# A nanobody against an acyl carrier protein

The nanobody covers a largely hydrophobic surface on an acyl carrier protein from Verrucomicrobiaceae. Methionines and leucines line a helix there, with loops and charged side chains around it.

Target sequence: MAGFPRLRTDQPMPSASTPTPDRIRDLIDGQLIELSAGFGAEDDLFEAGLDSMAIMQLLLLIEENFGVEIPMGEVTRDNFHTTTAITRLVAEKQTA

Starting nanobody: DVQLVESGGGSVQAGGSLRLSCAASGKKFSDYLVGWFRQAPGKEREGVAAGFPSLDLAYYADSVKGRFTVSLDNAENTVYLQMNSLKPEDTALYYCAAATGRVPTFLSVEGYDYWGQGTQVTVSS

Predicted complex (target, then binder):
Amino acid sequence: MAGFPRLRTDQPMPSASTPTPDRIRDLIDGQLIELSAGFGAEDDLFEAGLDSMAIMQLLLLIEENFGVEIPMGEVTRDNFHTTTAITRLVAEKQTA
Amino acid sequence: DVQLVESGGGSVQAGGSLRLSCAASGKKFSDYLVGWFRQAPGKEREGVAAGFPSLDLAYYADSVKGRFTVSLDNAENTVYLQMNSLKPEDTALYYCAAATGRVPTFLSVEGYDYWGQGTQVTVSS
Repeated sequence: MAGFPRLRTDQPMPSASTPTPDRIRDLIDGQLIELSAGFGAEDDLFEAGLDSMAIMQLLLLIEENFGVEIPMGEVTRDNFHTTTAITRLVAEKQTA
Repeated sequence: DVQLVESGGGSVQAGGSLRLSCAASGKKFSDYLVGWFRQAPGKEREGVAAGFPSLDLAYYADSVKGRFTVSLDNAENTVYLQMNSLKPEDTALYYCAAATGRVPTFLSVEGYDYWGQGTQVTVSS
């Protein structure tokens, strides 16, 4: 038997990378809506133009980049109004 | 699973208003993506409005924008469709629908897994 047993396909896949406000911002800016230069982690995304269409697309990007599916009931203003809030939500789902 | 029951349909003259209700049982509406759809005889079912109940940011078909409004009553676990300035073209069987996950587009039937029985709206000239 050769080699490296830890490379079997039943190994847990690497978790999605750690979410940060900057990474969430990068998923949003230019792809979903346009954010101002210097848009910060505590700036309001809804005032910047985040809408339901953009949020639906963001949920797909979150699955692809962080490996989590956000429950529909947690798509709320409080959870989505800043990149910090989205980061916290995504991190919470990664450990759930 | 969620069970959906529509009500509030009826007959009205053009220019009138109706409010449709969709009551949910078993689960809370706030846990779902919610849509309103309609189907006229001989036509495909089309989306009228949909969105995340907790965001108060519904997406509307162009044909109804400015005339129809979706709202949620959490205490009654009921979603409403307020229909104003009704036109004969709005005559249809109206359905509410719910999805647990993302849908390909808000106003297509794909991804909505739970449906009510429909309530008839008839708008006469």

Numbering is sequential along each chain rather than by an antibody scheme. Every structure here, and every gain, loss or tie, is a computational estimate rather than a measurement. Each design changes the current lead, initially the starting nanobody, and is compared with it.

## Around the target's Met56 and Ser52

What comes of phenylalanine in place of Leu33, a CDR1 residue resting on the target's Met56? The design ranks lower. The ring keeps Met56 and reaches the target's Met72, but the binder's Arg102 loses the target's Leu59, so the added bulk may disturb its neighbours.

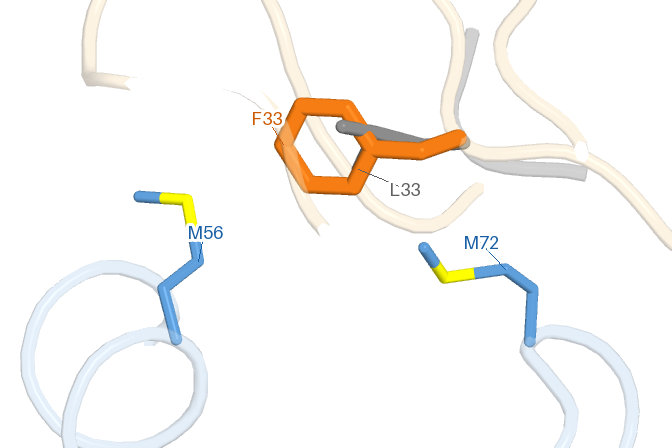
Phenylalanine in place of Leu33, with the old side chain gray, the new one orange and the target's Met56 and Met72 blue. Dashes in these pictures mark polar contacts in a single prediction; a bond that most other predictions lack is treated as absent in the text.

CDR2's Leu57 lies against the target's Phe46, and its backbone hydrogen-bonds to the target's Ser52; how does tyrosine do in its place? Predicted affinity is lower. Tyrosine keeps the bond and leans on Ser52 but leaves Phe46, which leucine's shape probably suits better.

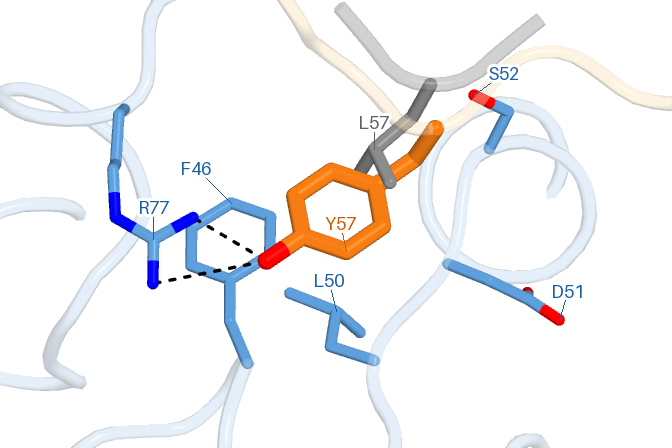
Tyrosine in place of Leu57, near the target's Phe46 and Ser52.

What about serine in place of CDR2's Phe52, which spans the target's Ser52, Ile55, Met56, Leu59, Met72 and Val75, with isoleucine in place of CDR3's Gly101, which grazes its Glu69 and Met72? Computed binding goes down. The new serine only brushes Val75, and isoleucine adds no firm contact. Losing the ring is a likely cost, though the pair cannot establish that.

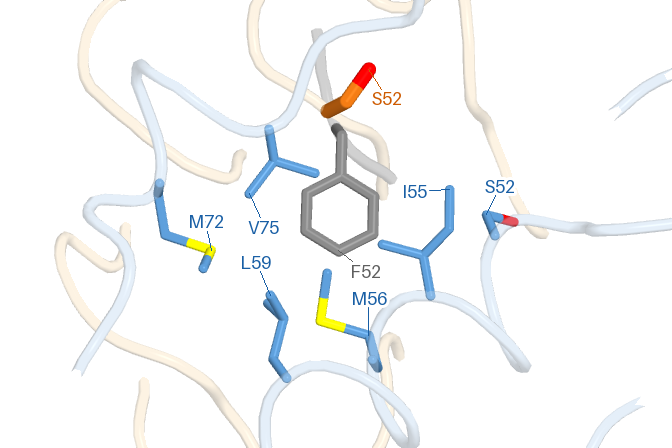
Serine in place of Phe52, facing the target's Ile55, Met56 and Val75.

How does methionine fare in place of Phe52, on that same broad patch? It makes a poorer predicted binder. Of the ring's partners it keeps only the target's Ile55 and Met56, suggesting that a slender chain cannot cover this much surface.

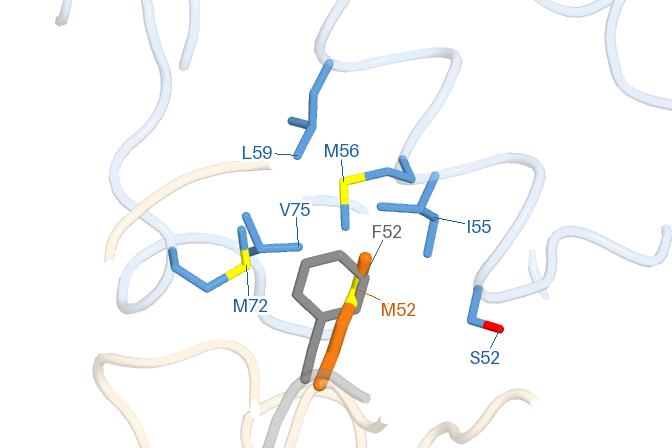
Methionine in place of Phe52, by the target's Ile55 and Met56.

And proline in place of Gly101, at the fringe of the target's Glu69 and Met72? This ranks lower. Proline just grazes Met72, while the binder's Arg102 slips off the target's Met56 and Leu59. Its rigid backbone may bend CDR3 unfavorably.

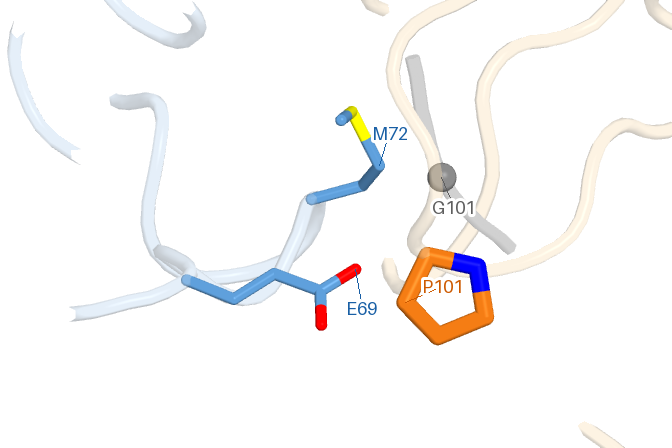
Proline in place of Gly101, near the target's Glu69 and Met72.

What follows from tyrosine in place of Leu33 and valine in place of Leu57, the leucines meeting the target's Met56 and Phe46 respectively? Predicted affinity is far lower. No reliable binding arrangement emerges, so contacts cannot explain the drop or assign it to either change.

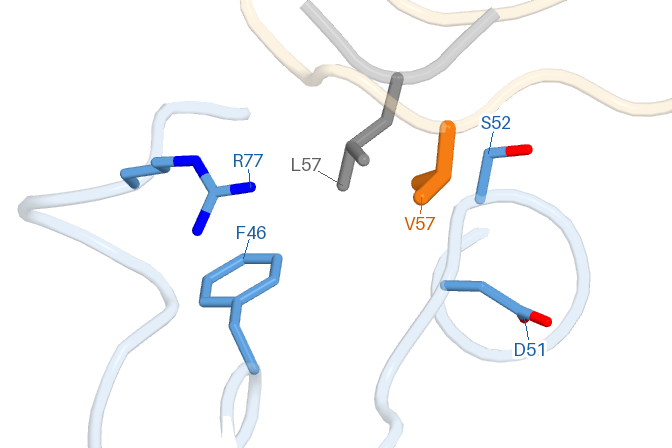
Valine in place of Leu57, with the target's Phe46 and Ser52.

CDR3's Phe106 covers the target's Ser52, Met53 and Met56; what does tryptophan do in its place? Computed binding goes down. Its partners are the same, so the contacts offer no explanation, though the larger ring may fit awkwardly.

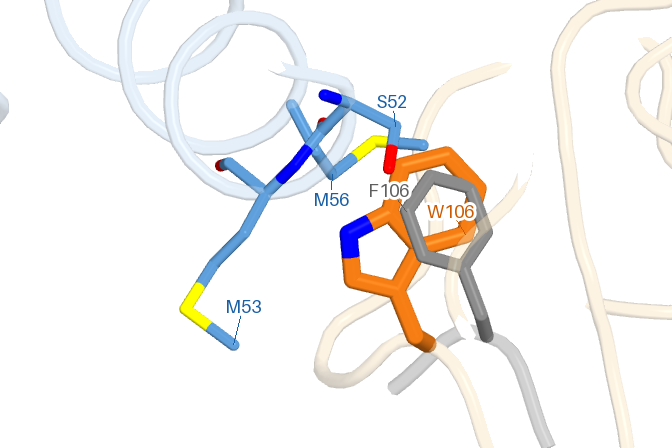
Tryptophan in place of Phe106, against the target's Ser52, Met53 and Met56.

## The target's surface from Met72 to Arg77

What is the effect of phenylalanine in place of Tyr32, a CDR1 residue that skims the target's Met72? The design ranks about the same, and the lead stays. The contact remains faint, so the hydroxyl appears to matter little.

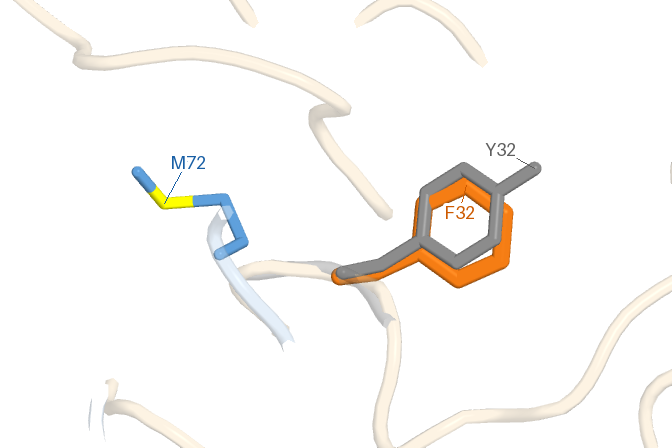
Phenylalanine in place of Tyr32, near the target's Met72.

What happens with valine in place of CDR2's Leu55, nestled among the target's Phe46, Val75, Thr76 and Arg77, plus arginine in place of Leu57, also on Phe46? This is a much poorer predicted binder, with no dependable position on the target. Shortening one leucine may leave a gap, and charging the other may repel Arg77, but the effects cannot be separated.

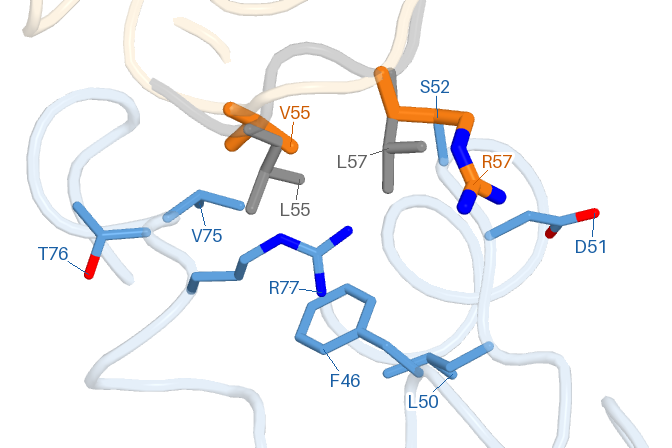
Valine in place of Leu55 and arginine in place of Leu57, laid onto the earlier pose near the target's Phe46 and Arg77.

How does leucine do in place of Phe52, which stretches from the target's Ser52 to Val75? Computed binding goes down sharply. Leucine makes only glancing contact with the target's Ser52, Ile55, Met56 and Met72. As with methionine, hydrophobicity seems insufficient without the ring's breadth.

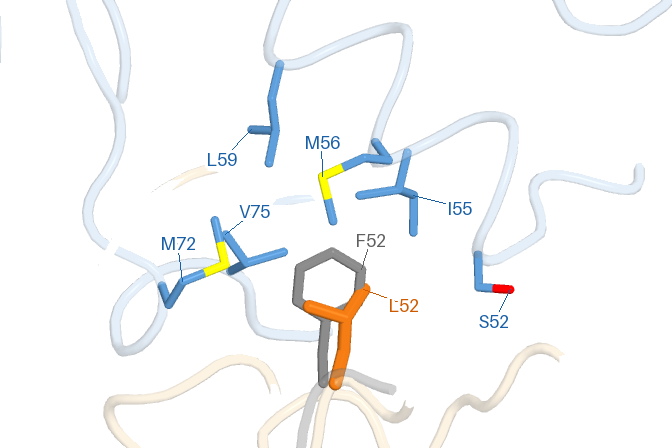
Leucine in place of Phe52, facing the target's Ser52, Ile55, Met56 and Met72.

What of isoleucine in place of Leu55, between the target's Phe46 and its stretch from Val75 to Arg77? Predicted affinity is essentially unchanged, so leucine stays. Isoleucine keeps the same partners and adds a backbone hydrogen bond to Arg77, suggesting that either shape fills this spot.

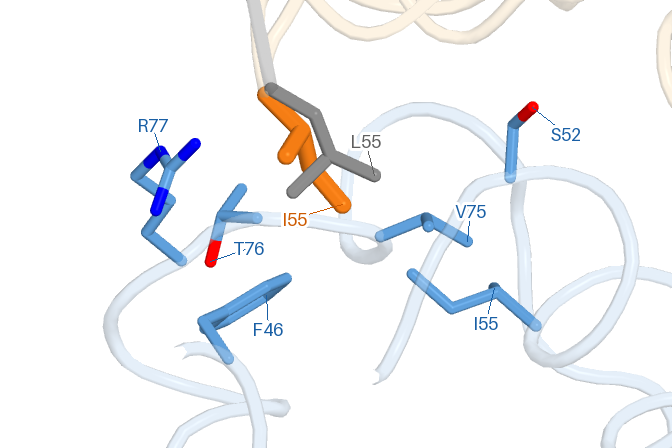
Isoleucine in place of Leu55, among the target's Phe46, Val75, Thr76 and Arg77.

## The acidic edge and the adjoining hydrophobic patch

CDR3's Arg102 lies along the target's Met56, Leu59 and Leu60 and forms a salt bridge with its Glu63; what does serine do in its place? Computed binding holds about level, and arginine stays. Serine retains only Leu60, while the binder's Leu57 gains the target's Asp51. The salt bridge may be worth little, perhaps because water competes for the charges.

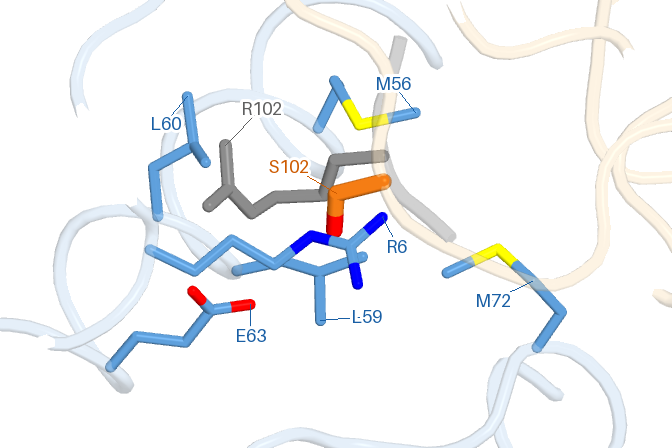
Serine in place of Arg102, near the target's Leu60 and Glu63.

What results from isoleucine in place of Gly101, close to the target's Glu69, together with tryptophan in place of Arg102, the partner of its Glu63? The design ranks far lower, and its placement is uncertain. Two bulky hydrophobic groups may suit this acidic edge poorly, though neither can be singled out.

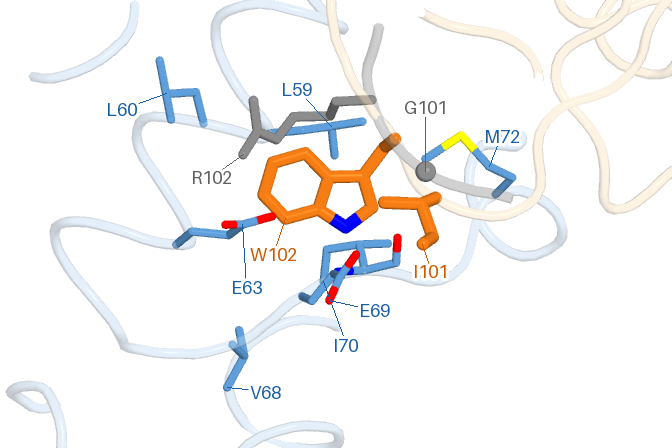
Isoleucine in place of Gly101 and tryptophan in place of Arg102, laid onto the earlier pose near the target's Glu63 and Glu69.

What does serine in place of Phe52 do alone, where the ring covers the target's Ile55, Met56 and their neighbours? Predicted affinity is much lower, and no convincing complex forms. A small polar group presumably leaves the patch bare. Why the earlier pairing with isoleucine at binder position 101 suffers less is unclear.

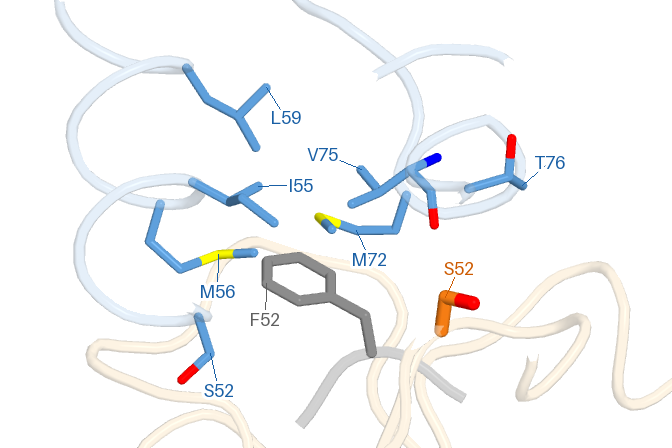
Serine in place of Phe52 alone, with the target's Ile55, Met56 and Val75.

How about arginine in place of Gly101, which hardly reaches the target's Glu69 and Met72? It is a better predicted binder and becomes the current lead. Arginine lies against Glu69 and forms a salt bridge with it, while the binder's Leu57 gains the target's Asp51. Length and positive charge probably let it use an acid that glycine and proline leave unpaired.

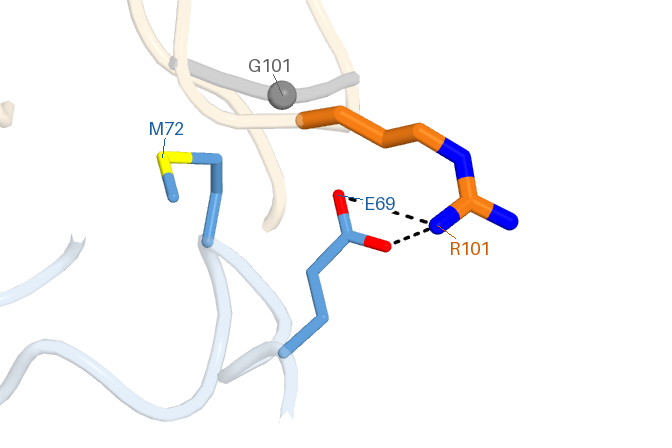
Arginine in place of Gly101, by the target's Glu69 and Met72.

## CDR3 and the loops beside it

With Arg101 retained, what comes of methionine in place of Phe106, over the target's Ser52, Met53 and Met56? Computed binding goes up, and the change is kept. Methionine holds the same partners. The binder's Thr100 gains a backbone hydrogen bond with the target's Met72 and its Val103 meets Met56, although its Phe52 loses the target's Leu59. A flexible chain may let CDR3 settle better than either ring does.

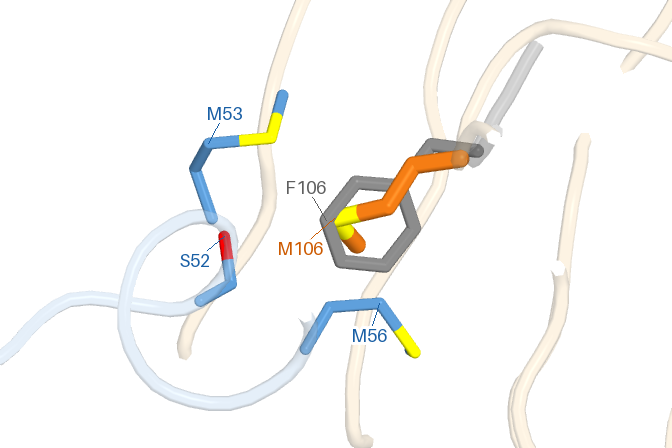
Methionine in place of Phe106, against the target's Ser52, Met53 and Met56.

CDR1's Asp31 makes a backbone-to-backbone hydrogen bond with the target's Gly73; how does serine fare in its place? The ranking hardly moves, so aspartate stays. The bond survives, as expected for one that needs no side chain.

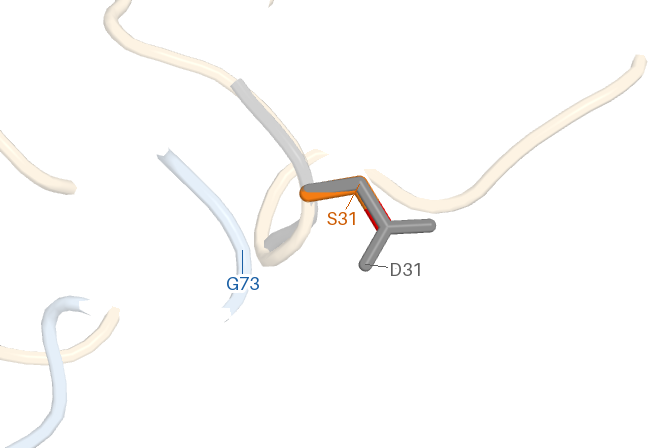
Serine in place of Asp31, beside the target's Gly73.

What happens in CDR3 with proline in place of Val103, now on the target's Met56, and glycine in place of Thr105, which has no lasting contact? Predicted affinity is higher, and both enter the current lead. Proline keeps Met56 and glycine brushes it. With contacts so similar, the gain may come from loop shape, and neither change can take sole credit.

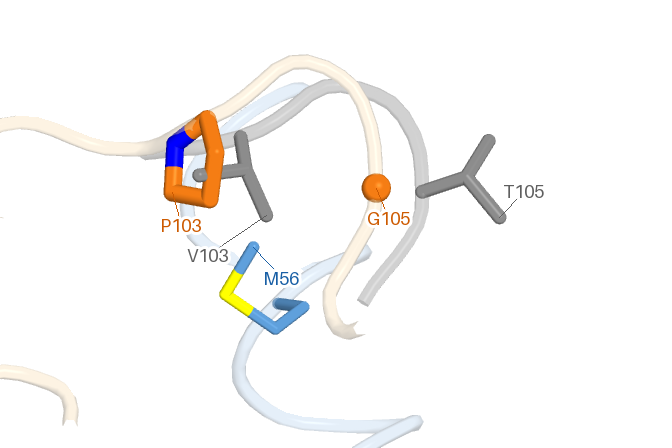
Proline in place of Val103 and glycine in place of Thr105, by the target's Met56.

And leucine in place of Gly51, a CDR2 residue that only skims the target's Ser52? The design ranks higher and takes the lead. Leucine itself makes no stable target contact, so it probably acts by repositioning CDR2. The backbone hydrogen bond to Ser52 passes from the binder's Leu57 to its Ala58, Leu57 leans on Ser52, and Leu55 gains the target's Ile55. Meanwhile, the binder's Leu33 loses the target's Met56, and its Phe52 loses Met72.

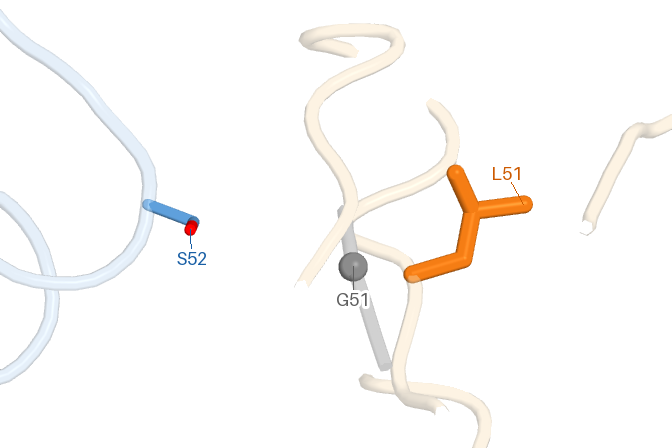
Leucine in place of Gly51, near the target's Ser52.

## The whole interface

This last design is the best overall, a far better predicted binder than the start, with a confidently modelled interface. It carries Leu51, Arg101, Pro103, Gly105 and Met106.

Final nanobody: DVQLVESGGGSVQAGGSLRLSCAASGKKFSDYLVGWFRQAPGKEREGVAALFPSLDLAYYADSVKGRFTVSLDNAENTVYLQMNSLKPEDTALYYCAAATRRPPGMLSVEGYDYWGQGTQVTVSS

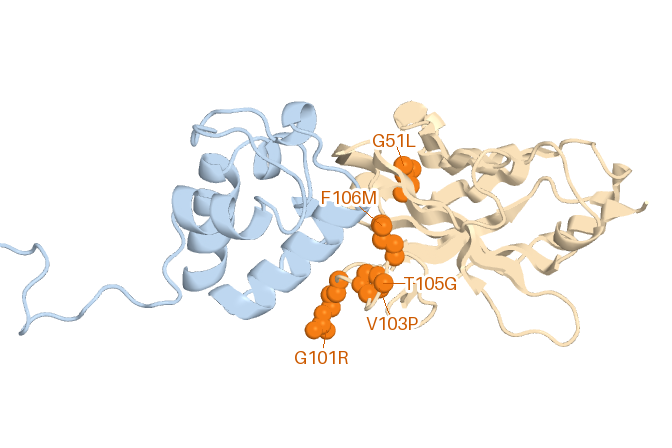
The final complex, with the target pale blue, the binder pale orange and the changed side chains as orange spheres.

What does this target want from a binder? The predictions favor a broad aromatic ring at binder position 52, over the target's Ile55, Met56 and Val75. Around it they favor moderate aliphatic side chains: leucine at 33, leucine or isoleucine at 55 and leucine at 57, the latter two against the target's Phe46, and flexible methionine at 106 over its Met53 and Met56.

At the edge, they favor arginine at binder position 101 to pair with the target's Glu69, while the side chains at 31, 32 and 102 tolerate the swaps tried. Leucine at 51 and the pairing of proline at 103 with glycine at 105 are favored too, probably for shaping the loops. They argue against shrinking the binder's Phe52, putting aromatic rings at 33 or 57, using tryptophan at 106, or placing proline at 101.